Scientist: This site on ribonuclease VapC, from an unclassified Methanothrix, mixes hydrophobic side chains with many lysines, arginines and glutamates. How does an antibody Fv cover the greasy parts while accommodating the charges?

The target is: MIVIDTSVLIDALHRKEAALRKIRELEMKGETLCTTQINVLELYKGAYSPSKSEAALEKVKKLLKAFVVLTIDEDACDIFGELSPELRRRGEAIGDFDELIASIALANEAAILSGDSHFRRVPGLKAVLL

The starting design is: VH: QVQLQESGPGLVAPSQSLSITCTVSGFALSYYAMNWVRQPPGKGLEWLGMIWRRGKTSYNSALKSRLSISKDNSKSQVFLKMNSLHTDDTARYYCARYGFLGMEYWGQGTTLTVSS VL: DIVLTQSPASLSASVGETVTITCRASGNIDQWVAWYQQKQGKSPQLLVYSGKFLLDGVPSRFSGSGSGTQYSLKINSLQPEDFGSYYCQHDDYNFDTFGGGTKLEIK

Predicted structure:
């Protein structure tokens, strides 16, 4: 399982070749393509900014047809409760949304594909940079 | 190895119902949406409908009243049912896996002939 | 619903020639377009995604182009294995649609 982060999903929505080829490569290797509820929320926020765009929202929905959307479950809550304060104590906080995404990935034993190197600060998370 | 194989009755009389099964292997149906596409002899491809990983369905609007798609994840099978068959429903019927870039995995298709 | 109109419906060409197949959409499809090849008696195979990007293993003599409502598939220096039928396809949230197809035959 691999979680595709918002930065890569945005590139895919804009049909950037590097993102499209990388996601397809992972699919062909047998990886289950995933994202999280947090990533979906970020994409929806983008589709409503500066005002609701029906066309942008339809593209988000079309893109998400190819992904398993992972939810916040009890394991993710426990991991977040431990991870977020620990990163803050180390001065390595990556923000609440990214810490939630990481916690969901860890709860599902998934790697993450992101354009953001901050995910490498998360202990035990396999992070692939795009 | 991803594989898809359609199986169906081959020959059916008009006004009867069609049931075609797509059997898959090499992946779990719980992780992928599946499509049905048909092709009448000597004609083009026509999308019939799809079933999402959680069982939601969408259909070609012109055929929606006659179509039903369902699946059984534990048996790795997707089902196409079509009611009130016409001779115009004579076609090769394909199942295909919905992939990130498009339909990269197709079955060989099965031929349905609707004739008296 | 988006309707795709392909032209020509049929095309005869010789090995070594260059051909162009067009696909016109009834509304803006914004690069959400694919091209499929189908050889006689075989299942369709994806060639081009997002209007212009070749799937791995597709020869560079194929190229896709276009924007908005107008898209083209160009085949340079035709080879014997290129003869068959070609379809454009648009994938929308709740439905897909195919163009009517173009049959490419050896002259």
């Amino acid at each position: 399982m691999i979680v595709i982060d918002t930065s890569v999903l945005i590139d895919a929505l804009h049909r950037k070749e590097a993102a499209l080829r990388k996601i397809r490569e992972l699919e062909m290797k047998g990886e289950t393509l995933c994202t999280t509820q947090i990533n979906v929320l970020e994409l929806y926020k983008g589709a409503y900014s500066p005002s609701k765009s029906e066309a942008a929202l339809e593209k988000v929905k079309k893109l998400l047809k190819a992904f398993v959307v992972l939810t916040i479950d009890e394991d993710a809550c426990d991991i977040f409760g431990e991870l977020s304060p620990e990163l803050r104590r180390r001065g390595e906080a990556i923000g609440d949304f990214d810490e939630l995404i990481a916690s969901i990935a860890l709860a599902n034993e998934a790697a993450i594909l992101s354009g953001d190197s901050h995910f490498r600060r998360v202990p035990g998370l396999k992070a692939v940079l795009l | 190895q991803v594989q898809l194989q359609e199986s169906g009755p081959g020959l059916v009389a008009p006004s009867q119902s069609l049931s075609i099964t797509c059997t898959v292997s090499g992946f779990a149906l719980s992780y992928y949406a599946m499509n049905w596409v048909r092709q009448p002899p000597g004609k083009g491809l026509e999308w019939l409908g799809m079933i999402w990983r959680r069982g939601k369905t969408s259909y070609n609007s012109a055929l929606k009243s006659r179509l039903s798609i369902s699946k059984d994840n534990s048996k790795s099978q997707v089902f196409l049912k079509m009611n009130s068959l016409h001779t115009d429903d004579t076609a090769r019927y394909y199942c295909a896996r919905y992939g990130f870039l498009g339909m990269e995995y197709w079955g060989q298709g099965t031929t349905l002939t609707v004739s008296s | 619903d988006i309707v795709l109109t392909q032209s020509p419906a049929s095309l005869s060409a010789s090995v070594g020639e260059t051909v162009t197949i067009t696909c016109r959409a009834s509304g803006n499809i914004d690069q959400w377009v694919a091209w499929y090849q189908q050889k006689q008696g075989k299942s369709p195979q994806l060639l081009v995604y997002s209007g212009k990007f070749l799937l791995d293993g597709v020869p560079s003599r194929f190229s896709g182009s276009g924007s908005g409502t107008q898209y083209s598939l160009k085949i340079n220096s035709l080879q014997p294995e290129d003869f068959g039928s070609y379809y454009c396809q648009h994938d929308d949230y709740n439905f897909d649609t195919f163009g009517g197809g173009t049959k490419l035959e050896i002259k």

Colleague: Nothing here has been made or assayed, so all structures and outcomes are predictions. Numbering is sequential along each chain. HC and LC mark the antibody's heavy and light chains, and unmarked residues are the target's.

Scientist: What about LC Y49R/D56S? LC Tyr49 rests on Leu20, and LC Asp56 forms salt bridges with Arg21 and Arg24.

Colleague: The variant scores far below the starting design, with no reliable binding pose. Removing an acid and adding a base near arginines is probably unfavorable, though the substitutions cannot be separated.

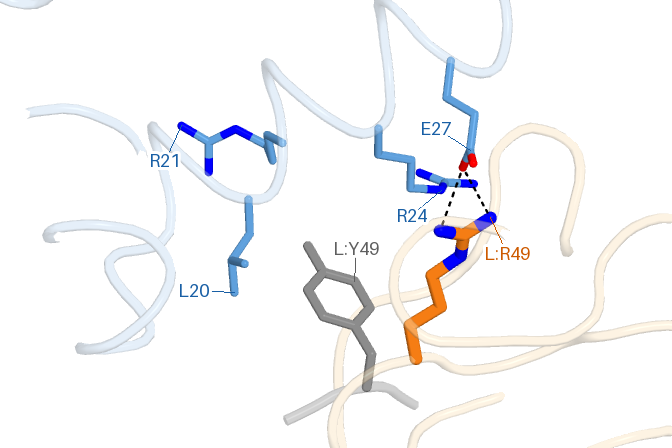
LC Y49R near Leu20, Arg21, Arg24 and Glu27, with the old side chain gray, the new orange and target residues blue. In every panel, a dashed line is a polar contact in that particular model; the description keeps to bonds found in a majority of the models.

Scientist: And HC G99E, where the glycine only grazes Glu27?

Colleague: It is inferior to the start by the score. The glutamate presses against Glu27, and repulsion likely outweighs a new salt bridge between LC Asp92 and Lys62.

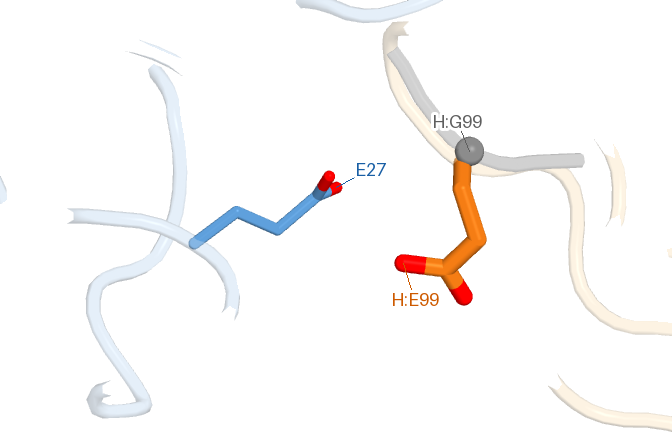
HC G99E beside Glu27.

Scientist: HC Tyr32 lightly brushes Glu27 and Glu31. What does HC Y32P do?

Colleague: It scores far below the start, and its placement is uncertain. Such faint contacts hardly explain that; proline may distort the loop.

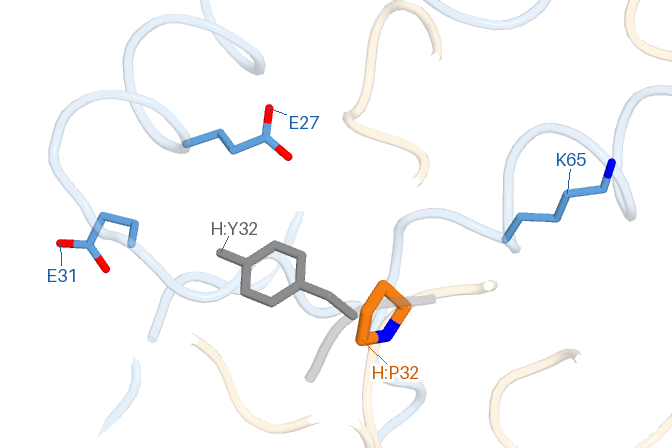
HC Y32P with Glu27, Glu31 and Lys65.

Scientist: Next door, HC Tyr31 lies against Thr32 and Val68. How does HC Y31M fare?

Colleague: It scores above the start and becomes the best design so far. Methionine keeps only the Thr32 contact, so the ring seems dispensable, but the contacts don't explain the gain.

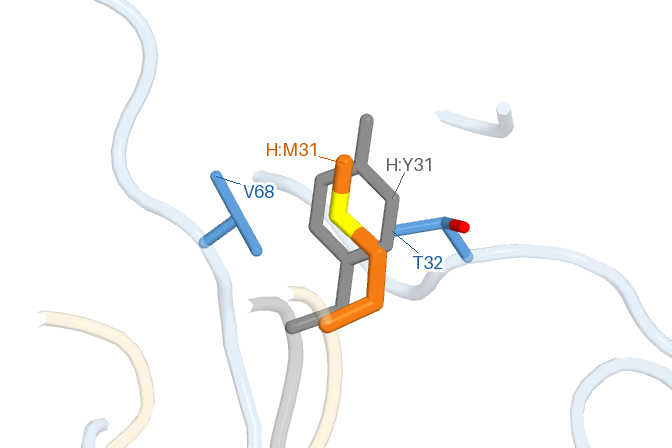
HC Y31M with Thr32 and Val68.

Scientist: From there, what about HC L101K with LC D56V? The leucine touches Leu20 and Arg24, and the aspartate pairs with Arg21 and Arg24.

Colleague: This variant is far inferior by the score, with no dependable pose. It plausibly suffers from putting lysine near Arg24 while removing a countercharge.

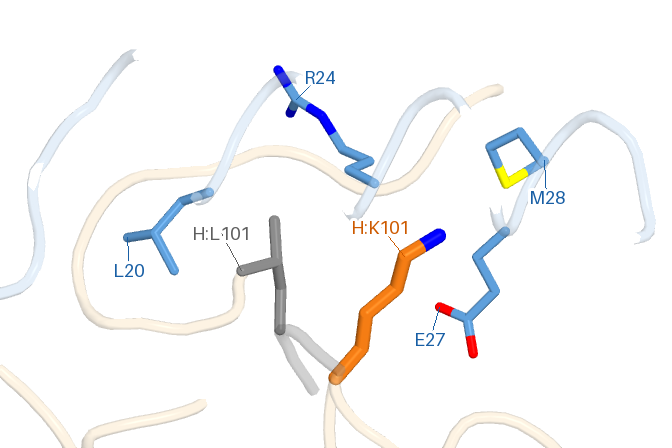
HC L101K with Leu20, Arg24, Glu27 and Met28.

Scientist: And HC E104S with LC D56Y? HC Glu104 pairs with Arg24, touches Met28 and sits near Glu27, while LC Asp56 bridges to Arg21 and Arg24.

Colleague: The pair scores far below the best design so far and cannot be placed with confidence. Arg24 loses both acidic partners, a likely cause. Every LC Asp56 substitution so far has had a companion, so its own share is unknown.

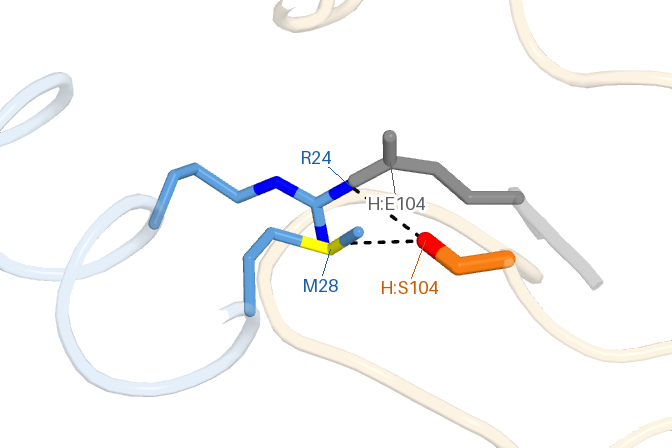
HC E104S with Arg24 and Met28.

Scientist: What of HC M31N with LC L55V? The methionine contacts Thr32, and the leucine leans on Arg24.

Colleague: By the score this variant is superior, and both substitutions carry forward. Asparagine retains Thr32, while valine scarcely reaches Arg24. LC Tyr49 shifts from Leu20 to Arg24, and HC Glu104 is no longer close to Glu27. That may ease repulsion, but neither substitution can be credited alone.

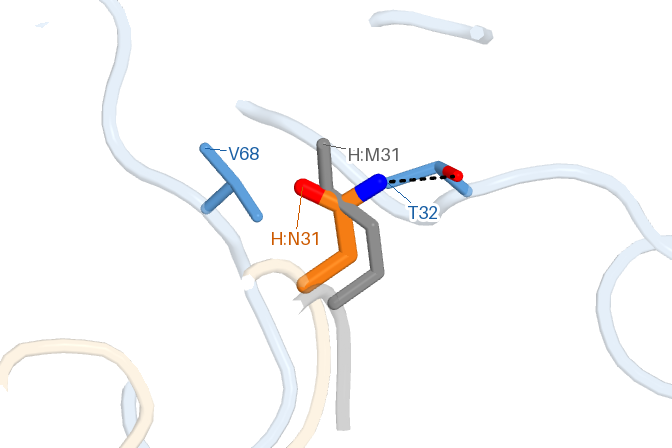
HC M31N with Thr32 and Val68.

Scientist: HC Tyr98 sits against Lys65 and Ala66. What happens with HC Y98G?

Colleague: It scores far below the best design so far. Glycine makes no lasting contact, and HC Arg53 loses its hydrogen bond to the Lys65 backbone. The ring probably both fills space and supports neighboring contacts.

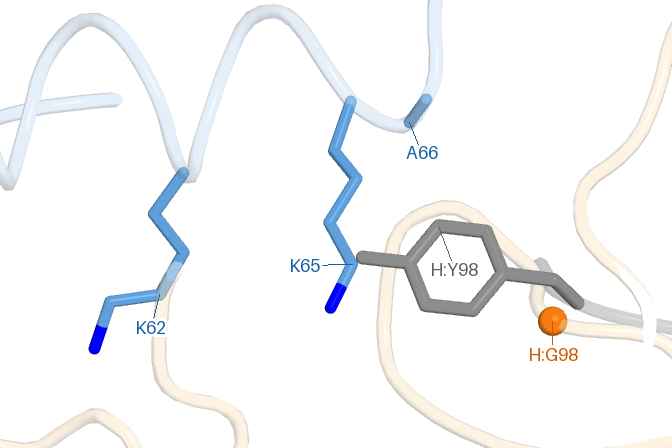
HC Y98G with Lys62, Lys65 and Ala66.

Scientist: How about HC G99N with LC D91E? The glycine skims Glu27, and the aspartate forms a salt bridge with Lys65.

Colleague: The result is far inferior by the score, and no clear pose emerges. Charge is unchanged, so added bulk or altered loop geometry at either position may be responsible.

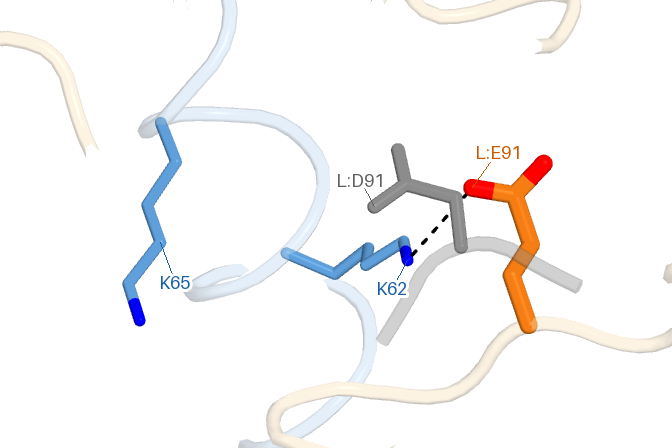
LC D91E with Lys62 and Lys65.

Scientist: And LC D91Y alone, replacing that same partner of Lys65?

Colleague: It scores far below the best design so far, without a trustworthy pose. Tyrosine cannot supply the negative charge and may crowd the lysine.

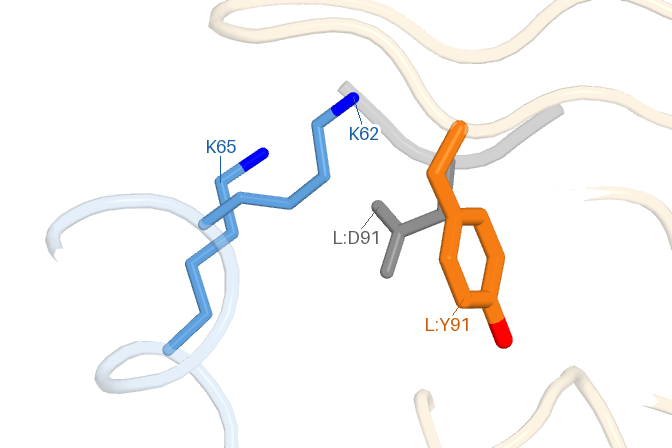
LC D91Y with Lys62 and Lys65.

Scientist: LC Trp32 covers Arg15, Lys62 and Leu63, and LC Phe53 meets Glu17 and Leu20. What does LC W32F/F53R give?

Colleague: A variant far inferior by the score, whose position on the target is unresolved. Shrinking one aromatic side chain and swapping another for a charge could each cost packing.

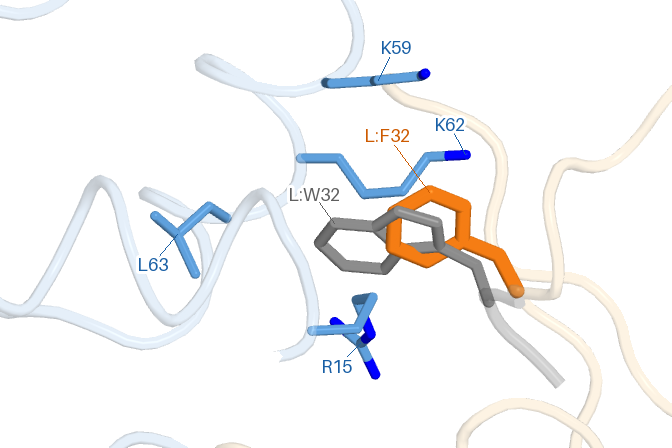
LC W32F with Arg15, Lys59, Lys62 and Leu63.

Scientist: HC Phe100 nestles among Leu20, Ile23, Arg24, Leu33, Leu63, Ala66 and Phe67, and its backbone hydrogen-bonds to Glu27. What about HC F100N?

Colleague: That scores far below the best design so far, with no convincing pose. A small polar amide presumably cannot fill this largely hydrophobic pocket.

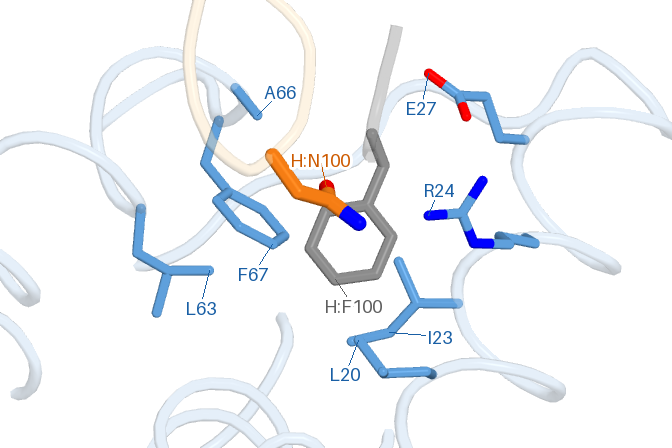
HC F100N with Leu20, Ile23, Arg24, Glu27, Leu63, Ala66 and Phe67.

Scientist: What does LC F53R do by itself, replacing the ring against Glu17 and Leu20?

Colleague: It is far inferior by the score and has no reliable pose, so it is damaging even without LC W32F. Arginine might pair with Glu17, but it likely covers Leu20 poorly and adds positive charge near Arg15 and Arg21.

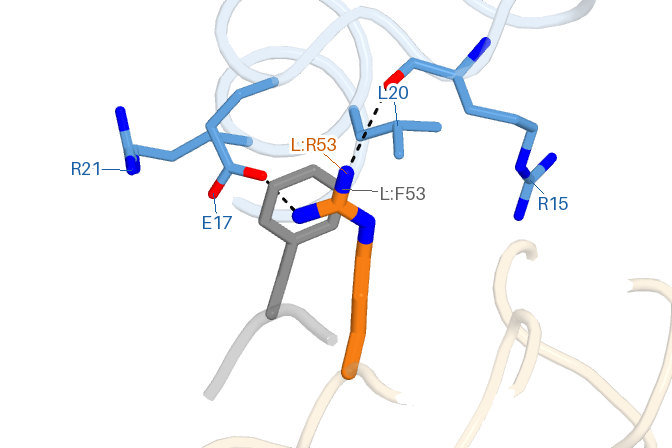
LC F53R with Arg15, Glu17, Leu20 and Arg21.

Scientist: HC Ala33 has no persistent contact with the target. How does HC A33V do?

Colleague: It scores far above the best design so far and takes its place. Valine reaches Lys65, joining HC Met50, HC Trp52 and HC Tyr98. Snugger packing around the lysine's hydrocarbon stem probably outweighs the loss of LC Trp32's contact with Leu63 and LC Asp92's backbone hydrogen bond to Lys65.

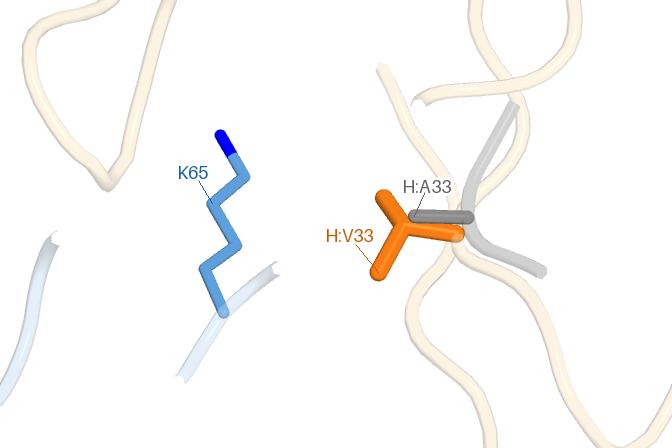
HC A33V beside Lys65.

Scientist: And HC R97L with LC S50D? The arginine just brushes Glu27, and the serine hydrogen-bonds to Arg15.

Colleague: Together they score far below the valine design. The aspartate gains salt bridges with Arg15 and Lys62, while the leucine makes no stable contact. HC Arg53 and HC Tyr98 lose Ala66, and HC Phe100 loses Leu63. Either substitution may unsettle the central packing, which the new charge pairs evidently don't offset.

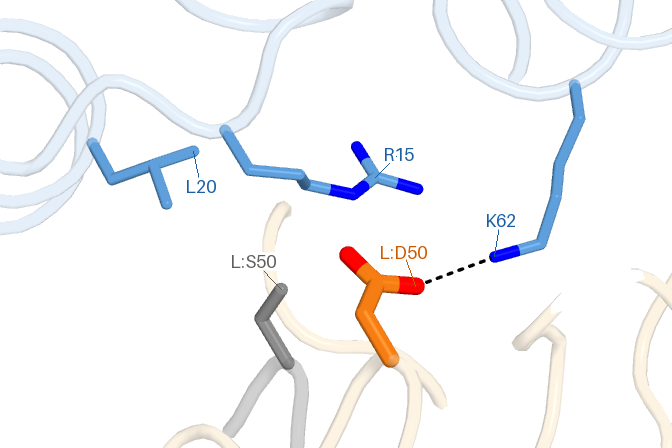
LC S50D with Arg15, Leu20 and Lys62.

Scientist: What about LC D91E on its own, at the salt bridge to Lys65?

Colleague: By the score it is inferior to the best design so far. The bridge survives, but HC Val33 loses Lys65 and HC Glu104 again approaches Glu27. The longer acid may nudge the lysine out of place, suggesting that length matters as well as charge.

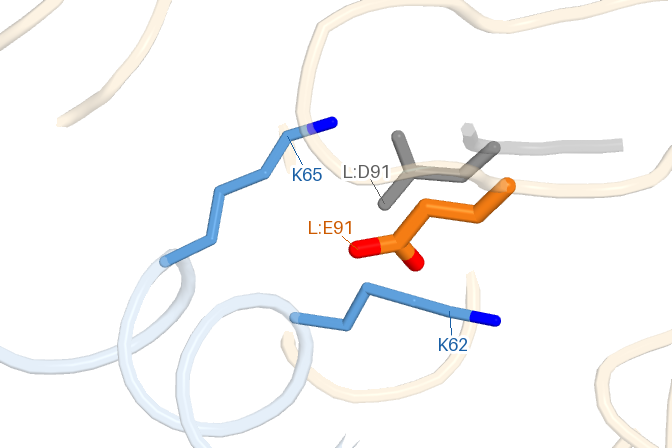
LC D91E with Lys62 and Lys65.

Scientist: And HC F100Y with LC W32V? The phenylalanine fills the hydrophobic pocket, and the tryptophan lies against Arg15 and Lys62.

Colleague: This variant scores far below the best design so far. Tyrosine keeps only Leu63 and Ala66, and valine hardly reaches Arg15 or Lys62. The hydroxyl may suit the pocket poorly and valine may be too small, but their shares are unknown.

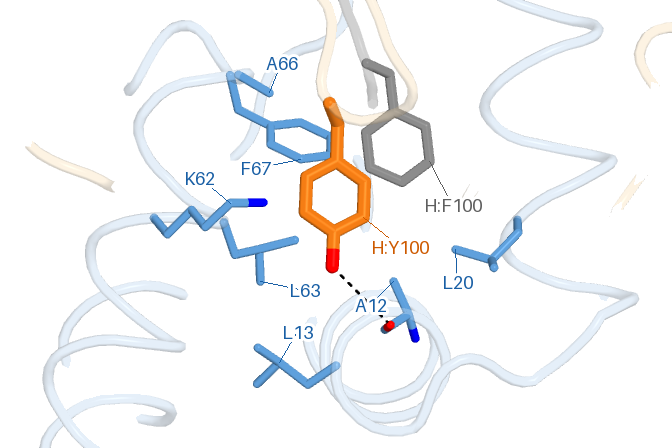
HC F100Y with Ala12, Leu13, Leu20, Lys62, Leu63, Ala66 and Phe67.

Scientist: Which design is best overall?

Colleague: The one carrying HC Y31N/A33V and LC L55V. It scores far above the start and has a confidently predicted interface.

Its sequence is: VH: QVQLQESGPGLVAPSQSLSITCTVSGFALSNYVMNWVRQPPGKGLEWLGMIWRRGKTSYNSALKSRLSISKDNSKSQVFLKMNSLHTDDTARYYCARYGFLGMEYWGQGTTLTVSS VL: DIVLTQSPASLSASVGETVTITCRASGNIDQWVAWYQQKQGKSPQLLVYSGKFLVDGVPSRFSGSGSGTQYSLKINSLQPEDFGSYYCQHDDYNFDTFGGGTKLEIK

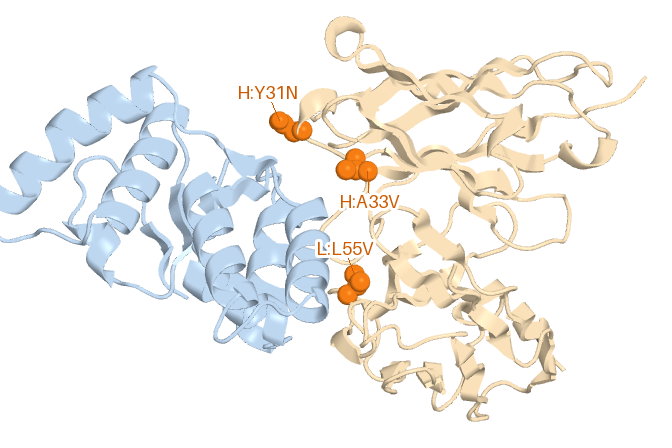
The final complex, with the target pale blue, the binder pale orange and side chains differing from the start as orange spheres.

Scientist: So what does this target want from a binder?

Colleague: The predictions favor phenylalanine at HC 100, in the pocket lined by Leu20, Ile23, Leu63 and Phe67, and a close enclosure for Lys65: valine at HC 33, tyrosine at HC 98 and a short acid at LC 91. They favor phenylalanine at LC 53, over Leu20. Less certainly, since these change only in pairs, they favor keeping LC Trp32 against Arg15 and Lys62, and acids at HC 104 and LC 56 facing Arg24 and Arg21. HC 31, beside Thr32, needs no ring.

They disfavor proline at HC 32, an acid at HC 99 beside Glu27, extra positive charge near the target's arginines, and new salt bridges that come at the expense of central packing.